# A nanobody against a Sphingomonas OmpA family protein

The target is an OmpA family protein from an unclassified Sphingomonas.

Target sequence: MPGLLLPALIASALVTAAPAQEVQRHSTVYFTPDSVEVVPEAEPALDYVVQAMLAHPEMRARLSGHTDRVGTTDYNLGKSQRMAASVARYLSDHGILPARISTIAYGETRPAVATADGARNPLNRRVEIELIGG

Starting nanobody, numbered sequentially along its chain: QVQLQESGGGLVEAGGSLRLSCLGSGLGVTWLVRGWFRQAPGKEREFVASIFMDDGETNYADSVKGRFTISRDNAKNTVYLQMSSLKPEDTAVYYCAGLTKRLIPVWGQGTQVTVSS

Co-folded model of the target and the binder:
């Protein structure tokens, strides 16, 4: 006989009310040095953002693109814009209206980790996502 | 699953020393970089130090260079922050963090460091 008290335990768990959920408002997705495309491993974090925004229709997403210091300042500004656009495209492809998504590109000028000029750093190659409102 | 856990925080007098430890857990995880961040009351979280897990290259915030040393023990899946010449301005919650080679970020829950004058 499968566990004598498991049915009672299962019934108790099914009746337990969970407290109100808090939405995580800050997420970061990271990028390889040679691509501006969202890696598959970032998709669970982005799916969480999508679900939070679908559940809270007044919520907006602010996306900030960042690079490390490999390459010129002008090149990295453009790269960070494309990185943020890739995240924005993921959100819109999953049902978030473009009017709810804003992007800004910082290139190498807002590092998470201060480095020497020309230094690669995977912690700097990122898009930060801030959920606002809702 | 993959977790990071800080230890070693506490109260210390200015000029003193403290060592923080960051134990990683989770089978099959390969780390790209691990490090430390801190957040003082009323301030944004800021970078302190990082170490690349393959070659041991380090980076430090200017405010801690020469006083703090990051190191690793890959066999124990542990990263350390040796803090010396502590100042009241170093008072903060210290978070360990890491980025896996699959680009998954992991954060610890934080440990309080308080430097008294």
């Amino acid at each position: 006989m499968p566990g004598l008290l498991l049915p009672a335990l299962i019934a108790s768990a099914l009746v337990t009310a969970a407290p109100a959920q808090e939405v995580q408002r800050h997420s970061t997705v990271y990028f390889t040095p040679d691509s501006v495309e969202v890696v598959p491993e970032a998709e669970p974090a982005l799916d969480y953002v999508v679900q939070a925004m679908l559940a809270h229709p007044e919520m907006r997403a602010r996306l900030s693109g960042h690079t490390d210091r490999v390459g010129t300042t002008d090149y990295n500004l453009g790269k960070s814009q494309r990185m943020a656009a890739s995240v924005a495209r993921y959100l819109s492809d999953h049902g978030i209206l473009p009017a709810r998504i804003s992007t800004i590109a910082y290139g190498e000028t807002r590092p998470a980790v201060a480095t020497a000029d020309g230094a690669r750093n995977p912690l700097n190659r990122r898009v930060e996502i801030e959920l606002i409102g809702g | 699953q993959v977790q990071l856990q800080e230890s070693g925080g506490g109260l210390v007098e200015a000029g003193g020393s403290l060592r923080l430890s960051c134990l990683g857990s989770g089978l099959g995880v390969t780390w790209l970089v691990r490090g430390w961040f801190r957040q003082a009351p009323g301030k944004e979280r800021e970078f302190v130090a990082s170490i690349f897990m393959d070659d041991g290259e380090t980076n430090y915030a200017d405010s801690v260079k020469g006083r703090f040393t990051i190191s690793r023990d890959n066999a124990k899946n542990t990263v350390y922050l040796q803090m010396s010449s502590l100042k009241p301005e170093d008072t903060a919650v210290y978070y360990c963090a890491g980025l896996t080679k699959r680009l998954i970020p992991v954060w610890g829950q934080g440990t309080q460091v308080t430097v008294s004058s």

All structures and effects on binding described here are computed predictions, not measurements.

## CDR2 and the target loop at Val113

The first step changes binder serine 50 to threonine, in CDR2. On this prediction, the change would make binding stronger. Ser50 only grazes target Val113 and Leu123, whereas Thr50 rests against Val113, probably helped by its extra methyl group. Nearby, binder Phe52 gains contact with target Arg120, and binder Asp55 forms a salt bridge to that arginine. This variant becomes the parent sequence, the basis for further changes.

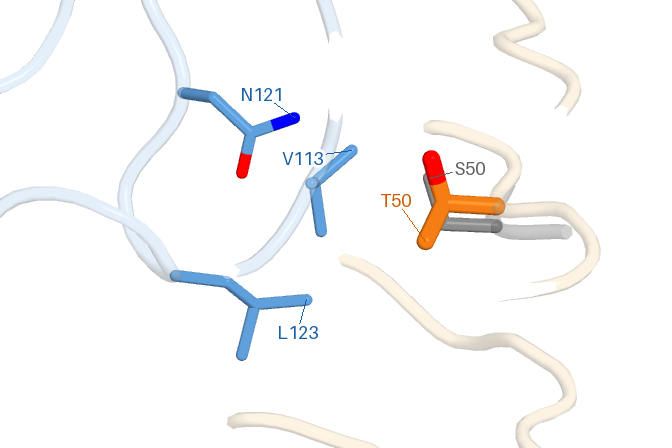
Serine 50 (gray) to threonine (orange), with target Val113, Asn121 and Leu123 in blue. The close-ups each come from a single predicted structure, whose polar contacts are dashed; the discussion ignores those that don't recur across predictions.

## CDR1 and its neighboring loops

Changing tryptophan 31 to phenylalanine, in CDR1, yields a binder predicted to grip the target about as firmly as the parent sequence. Neither ring makes lasting contact with the target, which probably explains the indifference. Trp31 stays.

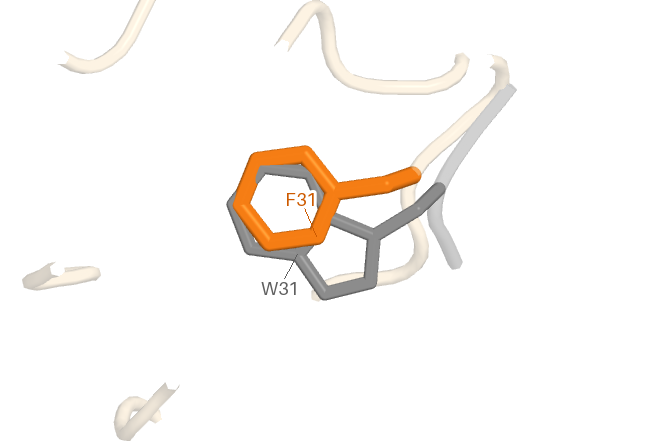
Tryptophan 31 to phenylalanine, with no target residue near enough to draw.

With threonine 50 to valine in CDR2 and arginine 102 to histidine in CDR3 both in place, predicted binding falls steeply. Valine resembles threonine in shape but lacks its hydroxyl, and it only skims target Val113, Asn121 and Leu123. Histidine, shorter than arginine and mostly uncharged, still touches target Glu41 but loses the salt bridge. A new bridge from binder Asp54 to target Arg120 does not compensate. Either change could be responsible, and neither is kept.

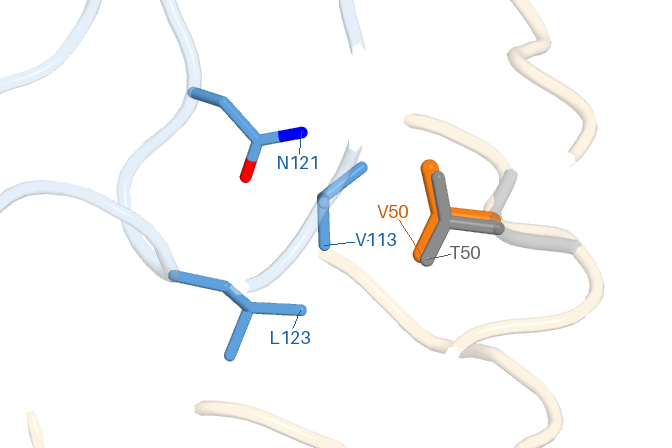
Threonine 50 to valine, beside target Val113, Asn121 and Leu123.

Relative to the parent sequence, changing leucine 32 to phenylalanine in CDR1 is expected to make the nanobody a poorer binder. Both side chains lie against target Pro122, so the contacts do not explain the loss, although a rigid ring may be harder to accommodate here. The parent keeps Leu32.

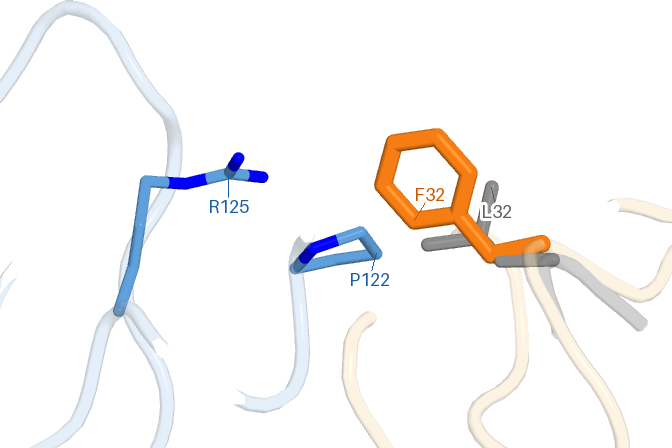
Leucine 32 to phenylalanine, near target Pro122 and Arg125.

## CDR3 and the target strand at Tyr30

The next step changes leucine 99 to phenylalanine, arginine 102 to lysine and leucine 103 to isoleucine, all in CDR3. In silico, the combination should greatly lower affinity. In the parent, Leu99 sits against target Tyr30, Pro122 and Leu123, Arg102 pairs with target Glu41, and Leu103 covers target Tyr30, Phe31, Thr32 and Val39. Although charge and hydrophobic character are preserved, the variant cannot be placed reliably on the target, so its contacts are unknown. All three changes are dropped.

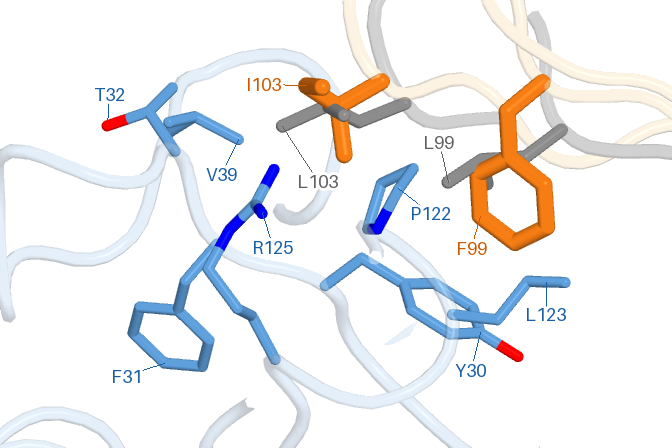
Leucine 103 to isoleucine and leucine 99 to phenylalanine, with target residues including Tyr30, Phe31, Pro122 and Leu123.

On this prediction, changing binder leucine 103 to alanine would make binding much weaker. No dependable bound arrangement emerges. A methyl group is presumably too small to cover the largely nonpolar patch around target Tyr30, Phe31 and Val39, and Leu103 is retained.

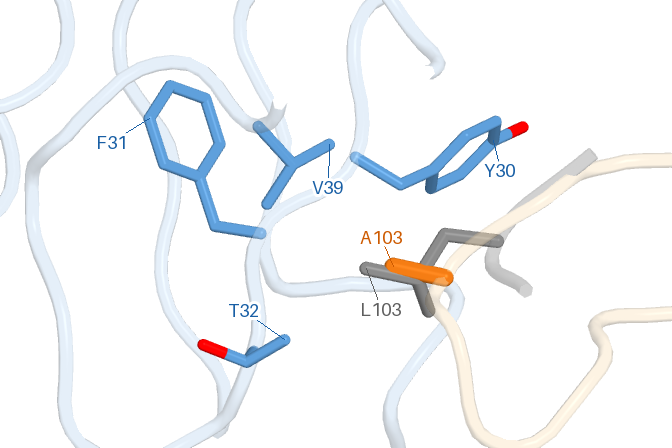
Leucine 103 to alanine, with target Tyr30, Phe31, Thr32 and Val39.

Changing leucine 99 to phenylalanine alone yields a binder expected to hold the target far less firmly than the parent sequence. Its position on the target is again uncertain. The ring may fit poorly among target Tyr30, Pro122 and Leu123, and Leu99 stays. This change could by itself account for the earlier triple change's result, leaving the effects of binder Lys102 and Ile103 unresolved.

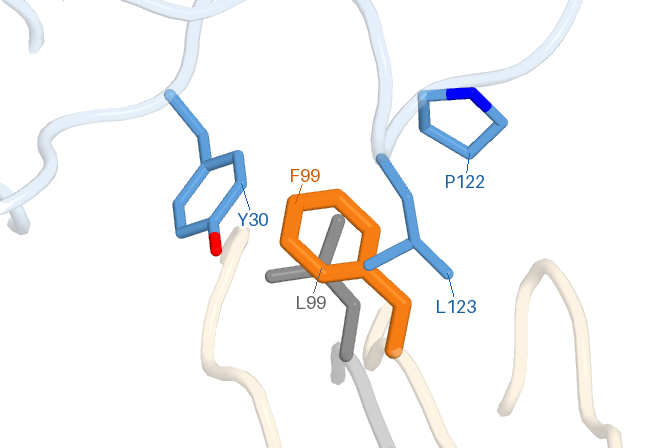
Leucine 99 to phenylalanine, with target Tyr30, Pro122 and Leu123.

## Around target Pro122 and Leu123

With binder leucine 32 changed to glutamine, predicted binding rises. Gln32 leans on target Pro122 just as leucine does, so the contacts offer no clear cause. Taken with the phenylalanine result, this suggests that a flexible, polar side chain suits this spot near target Arg125 better than a hydrophobic one. Gln32 joins Thr50 in the parent sequence.

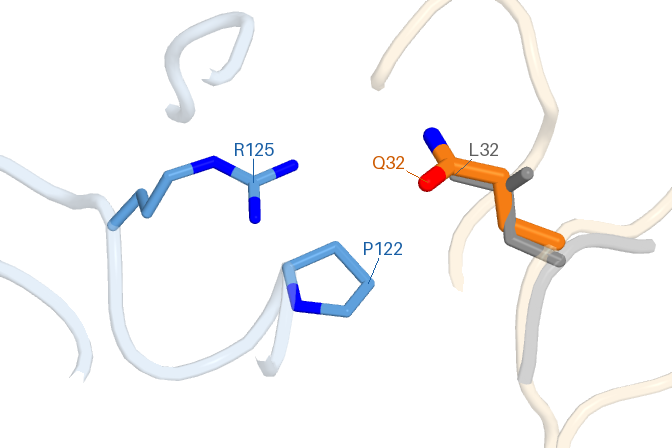
Leucine 32 to glutamine, near target Pro122 and Arg125.

The following step combines valine 33 to isoleucine in CDR1, phenylalanine 52 to leucine in CDR2 and proline 105 to phenylalanine in CDR3. Relative to the parent sequence, these make the nanobody a better predicted binder. Ile33 keeps valine's contacts with target Pro122 and Leu123, while Leu52 holds target Arg120 and Pro122 but releases Asn121. Phe105 touches target Tyr30, as proline does, and also reaches Leu123.

Elsewhere, binder Phe37 meets target Leu123, binder Gln32 hydrogen-bonds to target Arg125, and binder Asp54 forms a salt bridge with target Arg120. Binder Phe47 and Leu103 lose touch with target Ala114 and Thr32, respectively. Fuller burial of target Leu123 plausibly helps, but no single change can take the credit. All three are carried forward.

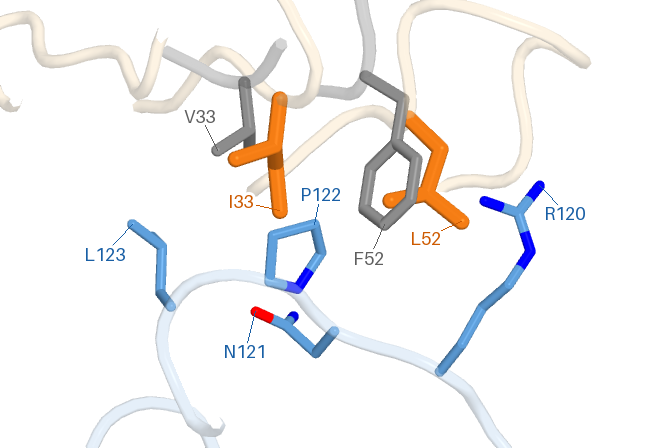
Phenylalanine 52 to leucine and valine 33 to isoleucine, with target Arg120, Asn121, Pro122 and Leu123.

In silico, changing binder leucine 52 to methionine together with leucine 99 to tryptophan should sharply lower affinity. The parent's Leu52 lies on target Arg120 and Pro122, and its Leu99 spans target Tyr30, Pro122 and Leu123, but the variant gives no trustworthy complex for comparison. Tryptophan is the likelier cause, since even the smaller phenylalanine is poorly tolerated there. Both changes are discarded.

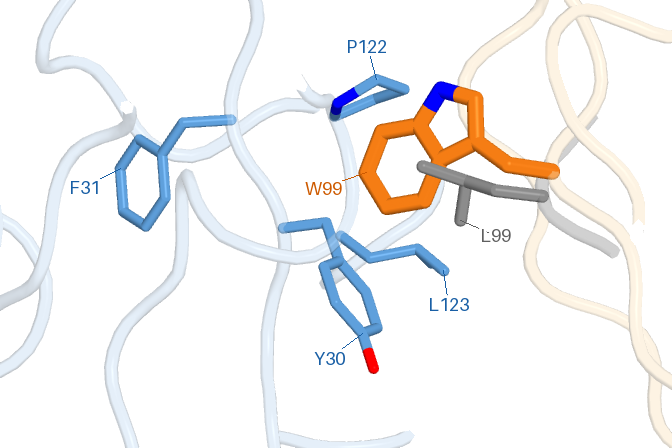
Leucine 99 to tryptophan, with target Tyr30, Phe31, Pro122 and Leu123.

## Target Arg120 and the patch between Tyr30 and Leu123

Another step changes binder threonine 50 to serine, aspartate 54 to asparagine and phenylalanine 105 to leucine. Together they would, on this prediction, make binding far weaker. Ser50 merely brushes target Val113 and Asn121, and neutral Asn54 loses the salt bridge to target Arg120. Leu105 keeps target Tyr30, but both it and binder Leu99 lose target Leu123. Packing and charge pairing suffer together, so the blame cannot be divided. The parent sequence stands.

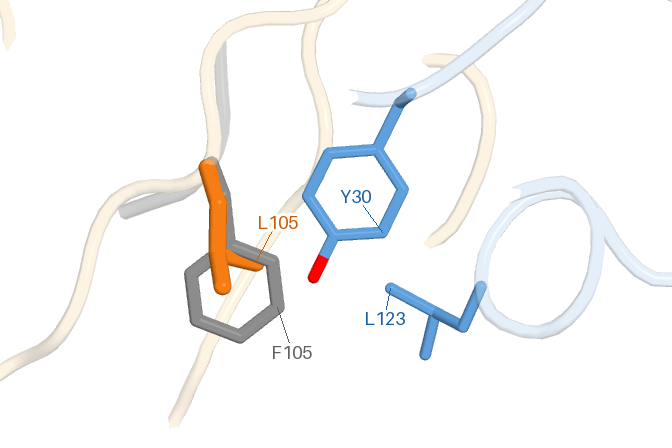
Phenylalanine 105 to leucine, with target Tyr30 and Leu123.

Changing leucine 52 to phenylalanine along with phenylalanine 105 to leucine yields a binder modelled to grip about as firmly as the parent sequence. Phe52 keeps the contacts with target Arg120 and Pro122, and Leu105 stays on target Tyr30. Target Leu123 loses binder residues 105 and 37, and binder Gln32 loses its hydrogen bond. Binder Glu57 replaces Asp54 as a partner for target Arg120.

Unless Phe52 is compensating, Leu105 is tolerable, which points toward Ser50 or Asn54 as the trouble in the preceding step. The parent is unchanged.

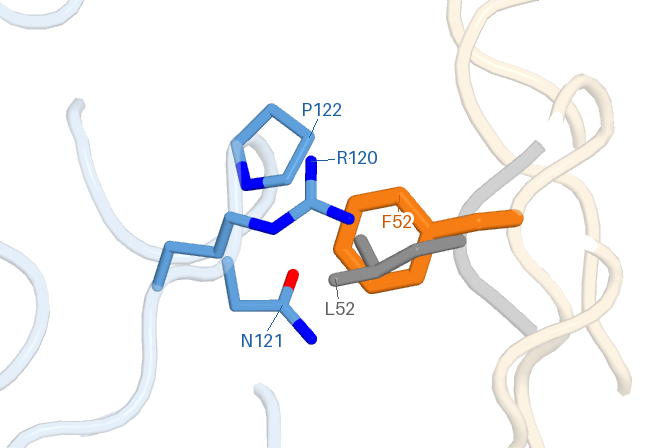
Leucine 52 to phenylalanine, with target Arg120, Asn121 and Pro122.

Relative to the parent sequence, changing leucine 99 to valine gives a poorer predicted binder. The shorter side chain still meets target Tyr30 and Leu123 but no longer reaches Pro122. Since the aromatic replacements also fare badly, leucine appears to match the size of this space, and it stays.

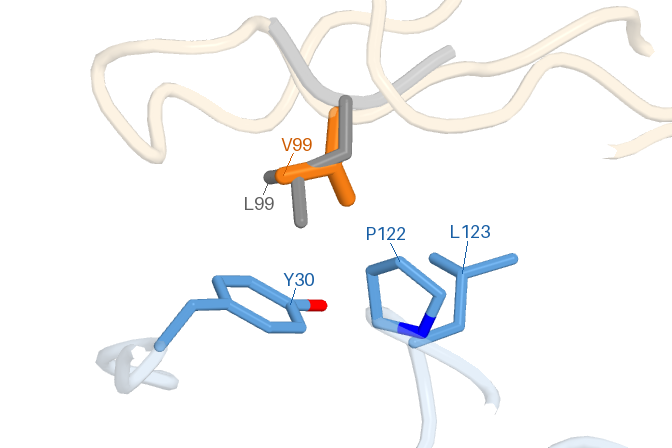
Leucine 99 to valine, with target Tyr30, Pro122 and Leu123.

With binder isoleucine 33 changed to valine and phenylalanine 105 to methionine, computed binding rises. Both positions keep their target partners: Pro122 and Leu123 for Val33, and Tyr30 and Leu123 for Met105. Binder Thr50 gains a hydrogen bond to target Asn121, while binder Phe47 and Asn59 settle against target Ala114 and Val113, respectively. Hydrogen bonds from binder Gln32 to target Arg125 and from binder Asn59 to the backbone of target Ala114 disappear, as does binder Leu52's contact with target Pro122.

Flexible methionine may let the surfaces seat more comfortably, though its effect is not separated from valine's. Both changes enter the parent sequence.

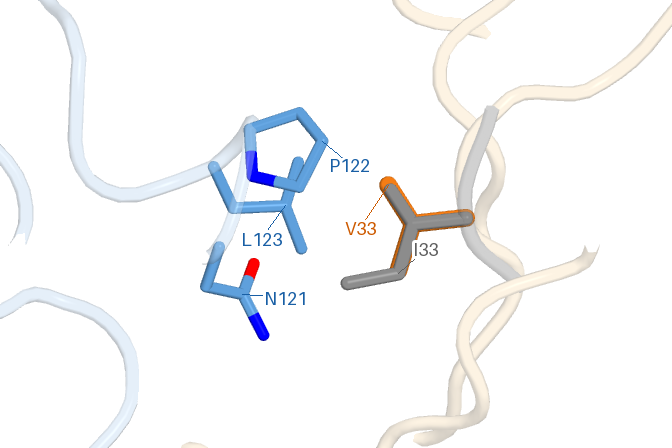
Isoleucine 33 to valine, with target Asn121, Pro122 and Leu123.

In silico, changing binder aspartate 54 to serine and leucine 103 to aspartate should lower affinity substantially. Ser54 makes no lasting contact, and target Arg120 loses its salt bridges to binder residues 54 and 55, along with its packing against binder Leu52. Asp103 hardly reaches target Tyr30, Phe31 and Val39, a nonpolar surface that leucine covers and that probably disfavors a charge. Binder Gln32 regains its hydrogen bond and Leu52 meets target Asn121, but these do not make up the loss. Neither change is kept.

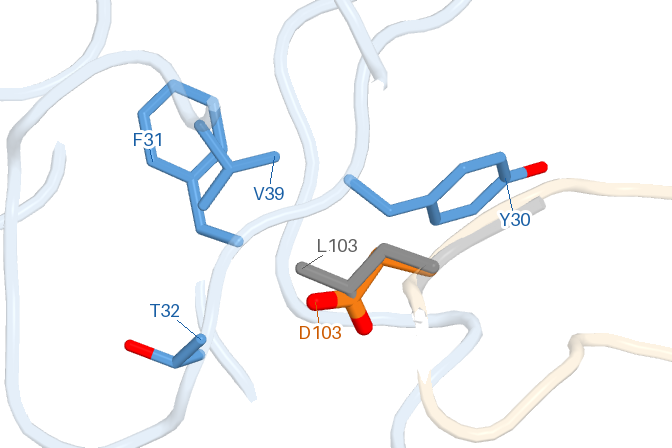
Leucine 103 to aspartate, with target Tyr30, Phe31, Thr32 and Val39.

## The whole interface

The best design overall carries Gln32, Thr50, Leu52 and Met105. Its interface is modelled with confidence, and it is predicted to bind far better than the starting nanobody.

Final sequence: QVQLQESGGGLVEAGGSLRLSCLGSGLGVTWQVRGWFRQAPGKEREFVATILMDDGETNYADSVKGRFTISRDNAKNTVYLQMSSLKPEDTAVYYCAGLTKRLIMVWGQGTQVTVSS

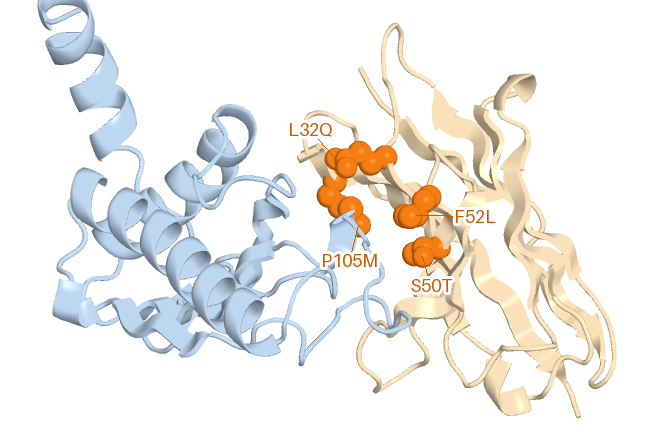
The final complex, with the target pale blue, the binder pale orange and side chains that differ from the start as orange spheres.

The predictions favor a hydrophobic CDR3 with closely fitted side chains: Leu99 against target Tyr30, Pro122 and Leu123, and Leu103 over target Tyr30, Phe31 and Val39. Binder Met105, favored in combination with Val33, extends this surface, and framework Phe37 helps cover target Leu123.

Around that core, they favor binder Thr50 against target Val113 and Asn121, and flexible, polar Gln32 beside target Pro122. The best design also pairs binder Asp54 and Asp55 with target Arg120, and binder Arg102 with target Glu41, although the evidence for these charges comes only from combined changes. Binder position 52 appears to accept leucine or phenylalanine.

In the binder, the predictions argue against aromatic rings or the shorter valine at 99, small or charged residues at 103, and phenylalanine at 32. More tentatively, they discourage replacing Thr50 or removing the charges at 54 and 102.